The target is a ferrous iron transporter FeoA-like domain-containing protein from Gammaproteobacteria.

Target sequence: MRLAQCQNGQIAQITHLDGDVNMKMRLVNLGFHTNSVVELIMSRGNNLVVTVDGSRFALDKDIAELISVERLA

Starting nanobody, numbered sequentially along the chain: EVQLLESGGGEVQPGGSLRLSCAASGFTFSKSPMSWYRQAPGKQREWVSTILSNGFTMYAESVKGRFTISRDNAKNTLYLQMSSLRAEDTAVYYCAKMRKRGGILDLDAAEYWGQGTLVTVKP

A model of the two together, with the target as the first chain:
């Protein structure tokens, strides 16, 4: 599933990144890499607030669509 | 040059209210995400709230429901209305200009900081 499809409070693990090489490298450098654990804090309209590795980010929805995740049980 | 000047800090009793202001200049205020941060004595600076250029607001869980961030783009001014204040809200509060790059905004890093205004909550 995509990060943009998670519910508020969902904890998930990154499985894959899409997008061009520059976007992928930027995401990885910010902590969004395969096996990173992310928490979706809030989703409203075209904005998501997430945490990864203790850092908080506000992502546009189209950036969140580049991030594939697996729900953690 | 970017300038951020906070005001409105002061001493207040628990349960009280204060309104902080931040006068901004040197950039296109209406197009910039803006934030409040705070730093209590002996602690790391922490994020409090962010308002995007389109008016969307975000809050740290510790202040949600008690603080309201707002902006007046005509006056280039950022506000923080604080209510139901507690002793743990005692800190220097900083106005911050944020930078959103490629659809990503790092909520733990600001581009520019103000000098801060002290809020003290005392019994």
């Amino acid at each position: 599933m995509r990060l943009a499809q998670c519910q508020n409070g969902q904890i998930a693990q990154i499985t894959h990144l899409d997008g061009d090489v520059n976007m992928k490298m930027r995401l990885v450098n910010l902590g969004f890499h395969t096996n990173s654990v992310v928490e979706l804090i809030m989703s409203r309209g075209n904005n998501l607030v997430v945490t990864v590795d203790g850092s908080r980010f506000a992502l546009d929805k189209d950036i969140a669509e580049l991030i594939s995740v697996e729900r953690l049980a | 040059e970017v300038q951020l000047l906070e005001s409105g800090g002061g001493e207040v009793q628990p349960g009280g209210s204060l309104r902080l202001s931040c006068a901004a200049s040197g950039f296109t205020f209406s197009k910039s995400p803006m934030s409040w941060y705070r730093q209590a004595p002996g602690k790391q600076r922490e994020w409090v709230s962010t308002i995007l250029s389109n008016g969307f607001t975000m809050y740290a869980e510790s202040v949600k429901g008690r603080f309201t961030i707002s902006r007046d783009n005509a006056k280039n001014t950022l506000y923080l209305q604080m209510s139901s204040l507690r002793a743990e809200d005692t800190a220097v509060y900083y106005c911050a200009k944020m930078r959103k790059r490629g659809g990503i905004l790092d909520l733990d890093a600001a581009e520019y900081w103000g000098q801060g205004t002290l809020v003290t909550v005392k019994p």

All structures and effects on binding described here are computed predictions, not measurements.

The first mutant is G103D/I104V, in the binder's CDR3. G103 makes a backbone-to-backbone hydrogen bond with target D60, while I104 rests against target R26, L30, L59 and I63. Introducing the pair sharply lowers predicted affinity relative to the starting design, which remains the parent, meaning the best design so far. The mutant has no reliably modelled binding position, and this result alone cannot assign the loss to either mutation.

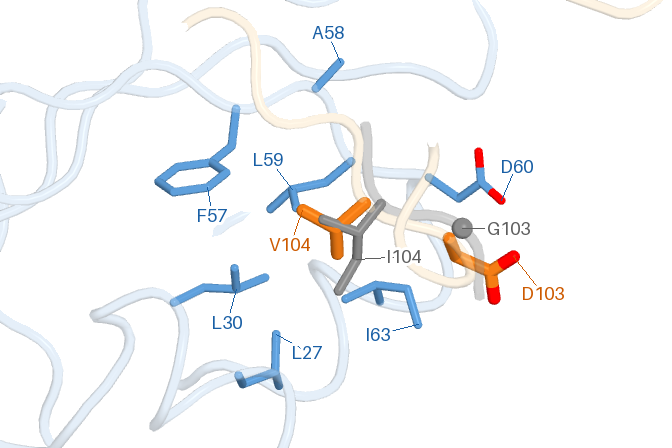
G103D/I104V, with old side chains in gray, new ones in orange and target residues, including L30, L59, D60 and I63, in blue. Dashes in these pictures mark polar contacts in a single prediction; some don't hold up in repeat predictions, and the text doesn't count them.

G103S changes only the glycine that bonds to target D60. Scoring places its predicted binding far below the parent's, again without a dependable complex. Since even serine is poorly tolerated, the loop probably needs glycine's backbone flexibility or has no room for a side chain here.

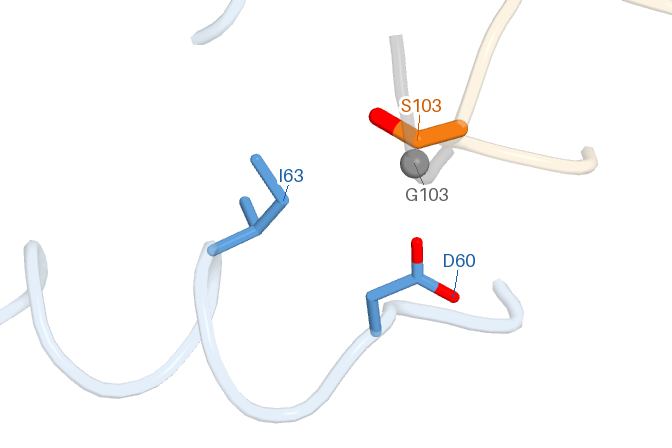
G103S beside target D60 and I63.

G103N/L107M replaces the same glycine along with binder L107, which pairs its backbone with target R56 and contacts target R56, F57 and A58. Compared with the parent, this mutant shows a large loss of predicted affinity and cannot be docked with confidence. Losing glycine could be explanation enough, so the effect of methionine is unknown.

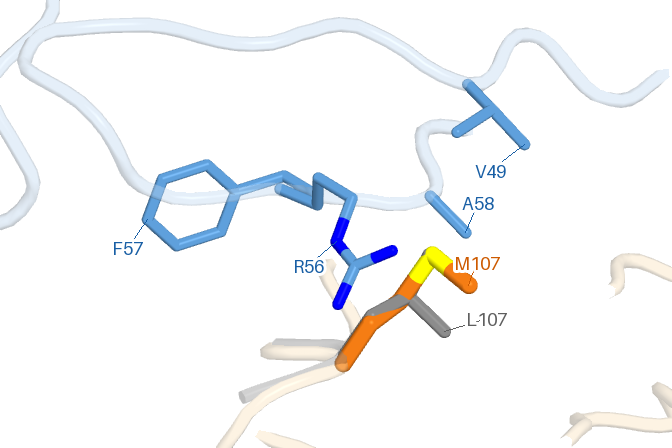
L107M among target V49, R56, F57 and A58.

G102E/D106W alters binder G102, which only grazes target M23, R26 and I63, and binder D106, which lies against target F57. With these mutations, the binder's modelled hold loosens. E102 gains contact with target M23 and a salt bridge to R26, and W106 reaches target L30 as well as F57. The added contacts do not explain the loss, and neither mutation is tested alone.

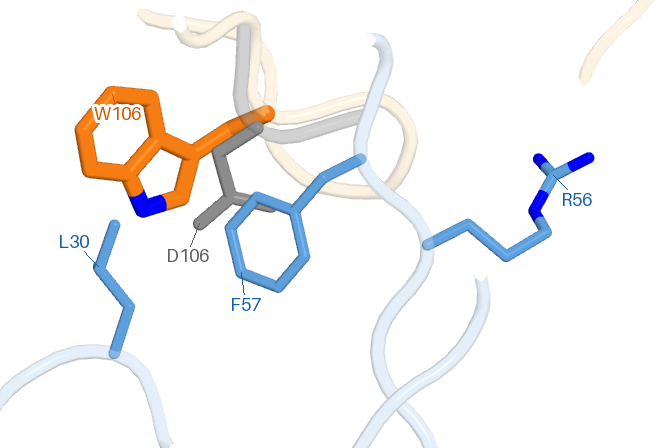
D106W with target L30, R56 and F57.

L105V shortens a CDR3 residue that both touches target A58 and shares a backbone hydrogen bond with it. Predicted binding goes up, and this mutant becomes the parent. V105 keeps the hydrogen bond but gives up the packing. Valine favors an extended backbone, which may help the loop pair with the target strand.

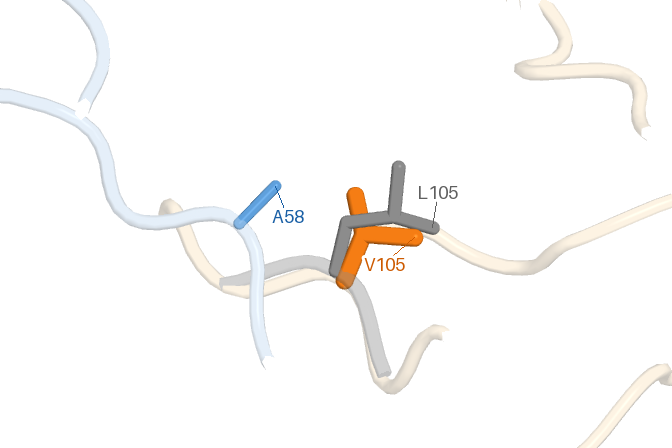
L105V next to target A58.

V105W puts a large aromatic in place of that valine, whose contact is the backbone bond to target A58. Introducing it leaves predicted affinity about the same, so valine stays. W105 keeps the bond and adds packing against target A58. Elsewhere, binder F56 trades target N47 for M42 and V49, and binder L107 reaches V49, but binder K100 and G103 lose their links to target D60. These changes may cancel out.

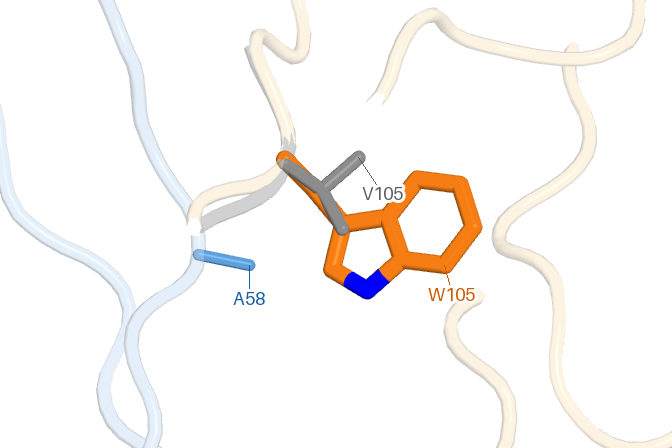
V105W next to target A58.

V105L/D106L restores leucine opposite target A58 and replaces the aspartate lying against target F57. Its computed binding falls below the parent's. L105 regains its packing, L106 still touches F57, and binder I104 picks up target L27. Because the reversion undoes an earlier gain, the contribution of D106L is unclear.

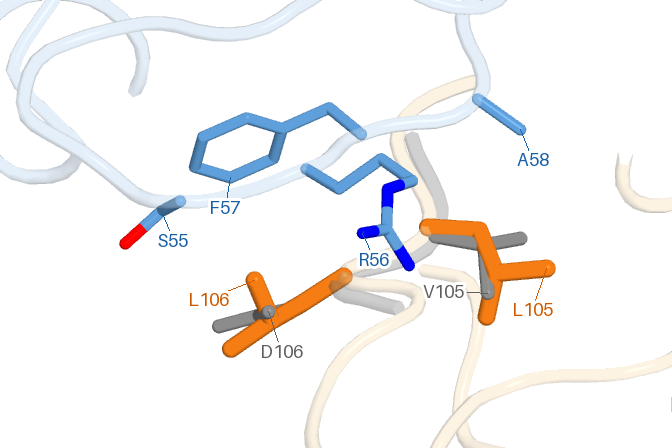
V105L/D106L along target S55, R56, F57 and A58.

I104V, now alone, trims the binder side chain that meets target R26, L30, L59 and I63. Compared with the parent, it shows little change in predicted affinity and is not adopted. V104 keeps target L30 and L59, loses R26 and I63, and adds F57. A smaller aliphatic group seems adequate here, which points to G103D as the likely problem in the first mutant.

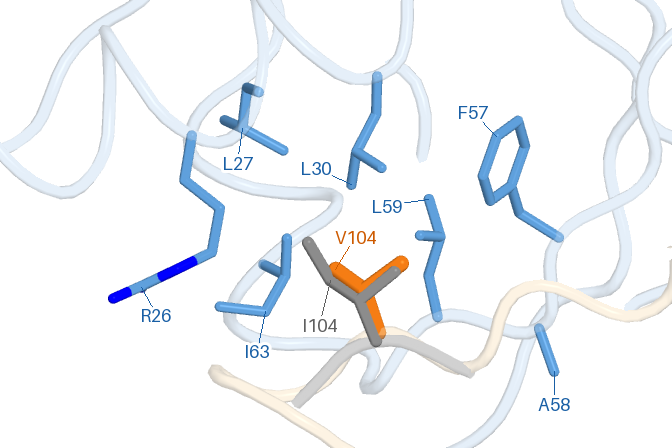
I104V amid target R26, L30, F57, L59 and I63.

L107P replaces the binder leucine that bonds to the backbone of target R56 and leans on R56, F57 and A58. With proline, the predicted hold loosens greatly, and no trustworthy complex emerges. Proline lacks an amide hydrogen and restricts the backbone, so it probably disrupts strand pairing while also removing leucine's packing.

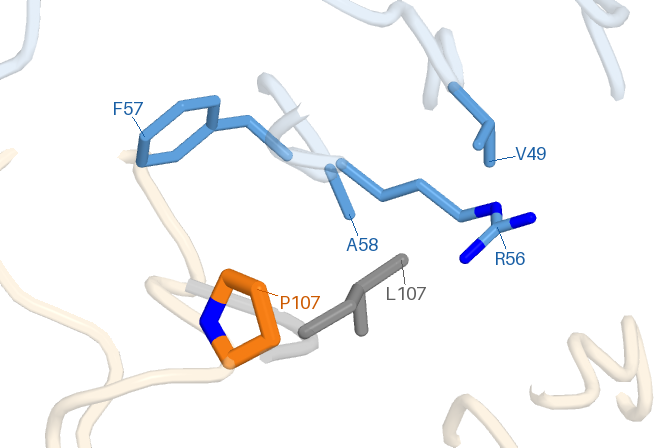
L107P facing target V49, R56, F57 and A58.

I104Y brings an aromatic ring to the binder position touching target R26, L30, L59 and I63. Predicted binding goes down. Y104 contacts target L30, F57 and L59, just as the tolerated valine does, so the contacts alone do not explain the difference. Tyrosine may be too bulky or polar for this patch between helices and strand.

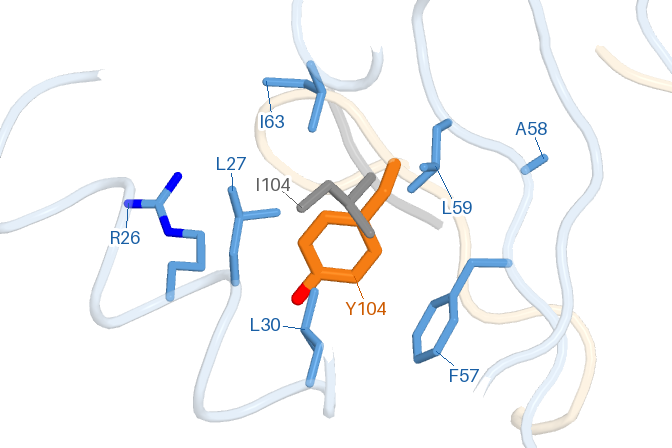
I104Y amid target R26, L30, F57, L59 and I63.

F56N changes a CDR2 residue whose ring rests on target R44 and N47. Introducing it roughly preserves predicted affinity, and the parent keeps phenylalanine. N56 hydrogen-bonds to target N47, while binder L107 gains contact with target V49. At this polar part of the target, a hydrogen bond can apparently stand in for ring packing.

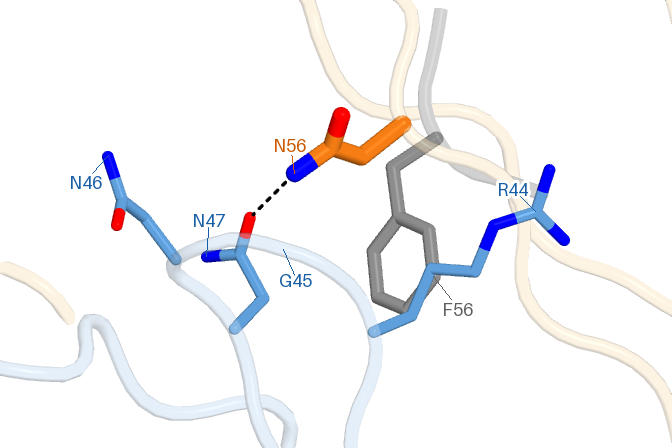
F56N near target R44, G45, N46 and N47.

L107K places a positive charge where the binder's leucine meets target R56, F57 and A58. Scoring puts its expected binding far below the parent's, with no reliable placement on the target. Lysine can still make a backbone hydrogen bond, so the likely trouble is its side chain, which is less hydrophobic and may be repelled by target R56.

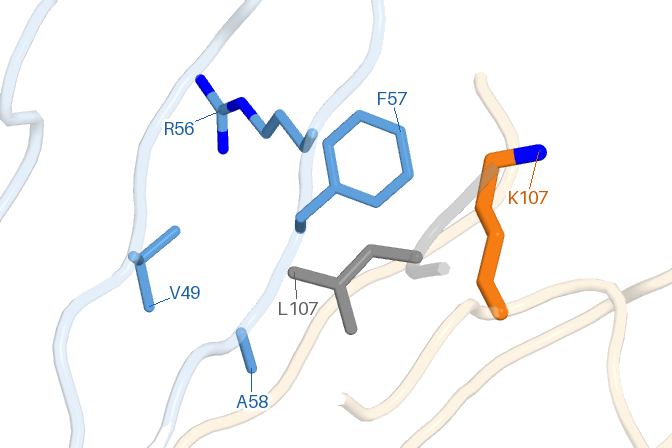
L107K facing target V49, R56, F57 and A58.

D108A removes a CDR3 aspartate that engages target R56 through packing, a salt bridge and a hydrogen bond to its backbone. Compared with the parent, the mutant loses predicted affinity. A108 hardly reaches R56, although binder F56 gains contact with target M42. The lost polar interactions are the likely cost.

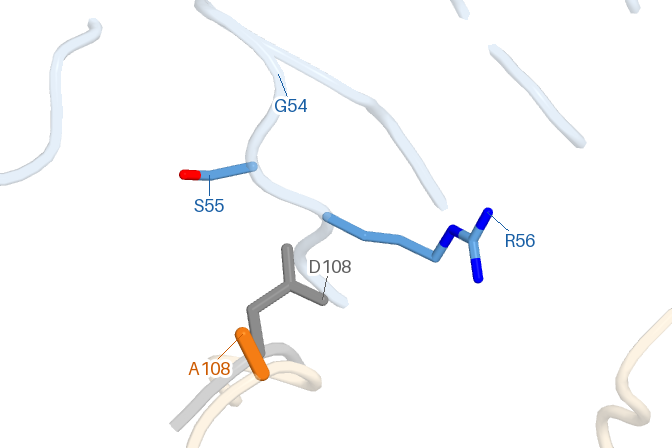
D108A beside target G54, S55 and R56.

D106I changes only the binder aspartate that sits against target F57. With isoleucine, the modelled hold weakens, even though I106 touches both target L30 and F57. Every mutant with a hydrophobic residue here has fared worse, though only this one isolates the position. Aspartate may support the loop's shape or suit a partly exposed site.

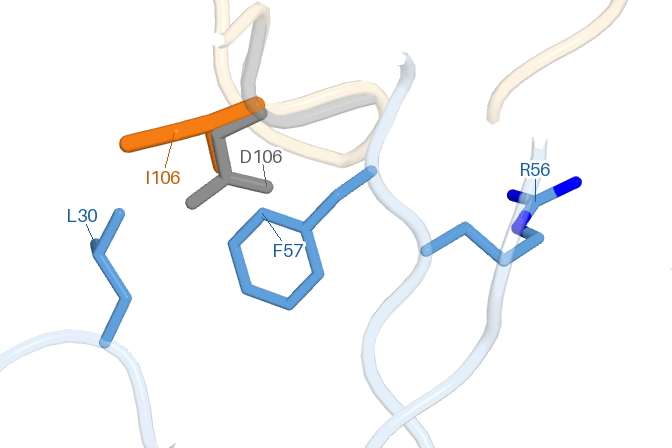
D106I with target L30, R56 and F57.

A109K/A110P replaces two CDR3 alanines that have no persistent contact with the target. Predicted binding rises, and both mutations join L105V in the parent. Neither new residue makes a lasting target contact, so the benefit looks indirect. Proline might stiffen the loop in a useful shape, but its effect cannot be separated from lysine's.

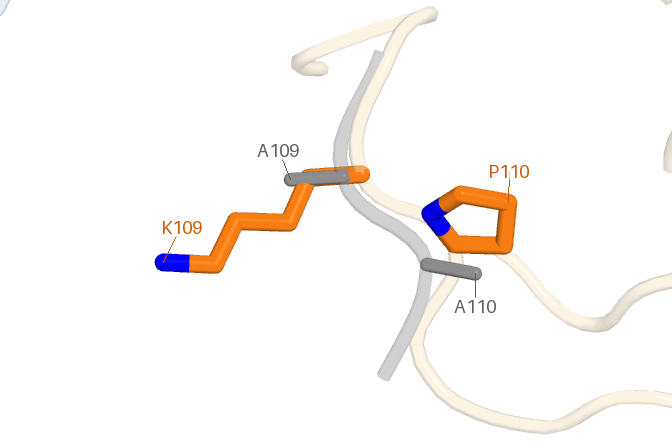
A109K/A110P, with no target residue close enough to be drawn.

M58A shortens a CDR2 methionine that contacts target M42, V49 and A58. Introducing it greatly raises predicted affinity, and the mutation is carried forward. The new alanine touches only target V49, while binder F56 gains target L48 and V49. Removing methionine's bulk plausibly lets CDR2 settle more closely against the target's strands.

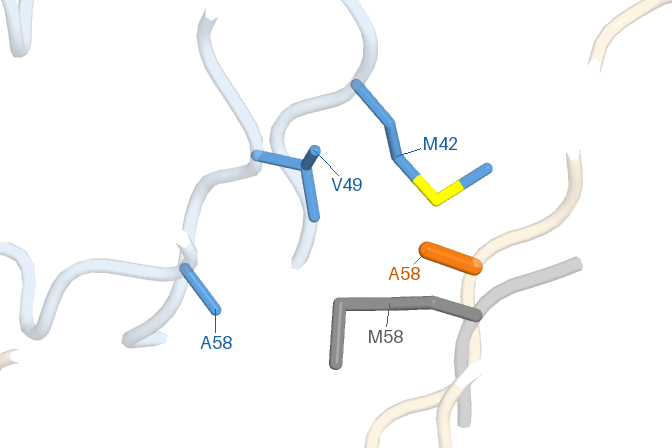
Binder M58A opposite target M42, V49 and A58.

V105D puts a negative charge on the CDR3 residue whose backbone pairs with target A58. Its predicted binding lands far below the parent's, and no convincing bound arrangement is found. Leucine, valine and tryptophan all preserve the pairing, so aspartate's charge or its poor fit to strand geometry is a likelier cause than its size.

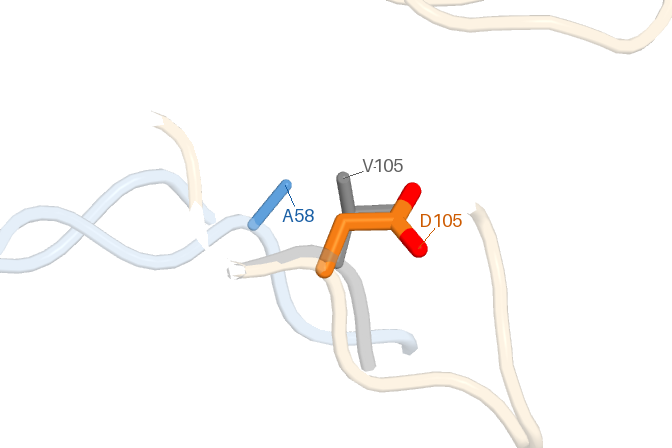
V105D next to target A58.

The best design overall carries M58A/L105V/A109K/A110P. It has a confidently modelled interface and is predicted to bind far better than the starting nanobody.

Final sequence: EVQLLESGGGEVQPGGSLRLSCAASGFTFSKSPMSWYRQAPGKQREWVSTILSNGFTAYAESVKGRFTISRDNAKNTLYLQMSSLRAEDTAVYYCAKMRKRGGIVDLDKPEYWGQGTLVTVKP

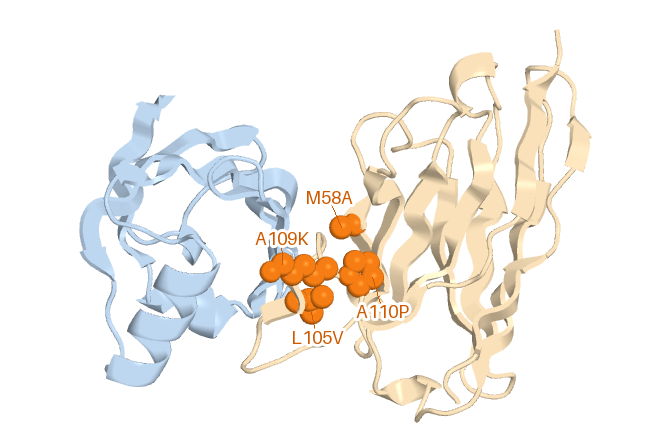
The whole final complex, with the target in pale blue, the binder in pale orange and side chains that differ from the start as orange spheres.

The predictions favor a CDR3 that runs along the target strand, with binder residues 103, 105 and 107 making backbone hydrogen bonds to target D60, A58 and R56, respectively. They favor glycine at 103, isoleucine or valine at 104 against target L30 and L59, valine or tryptophan at 105, and leucine at 107. Aspartate is preferred at 106, beside target F57, and at 108, where it bonds to the backbone of target R56. Binder K100 forms a salt bridge with target D60 but is never varied, and K109 with P110 helps as a pair.

In CDR2, the predictions favor a small alanine at binder position 58 over methionine, with binder F56 spreading across target M42, R44, N47, L48 and V49. Asparagine at 56 is tolerated, though tested only alongside M58. The binder changes to avoid are a side chain at 103, tyrosine at 104, aspartate at 105, hydrophobic replacements at 106, proline or lysine at 107, and loss of the aspartate at 108.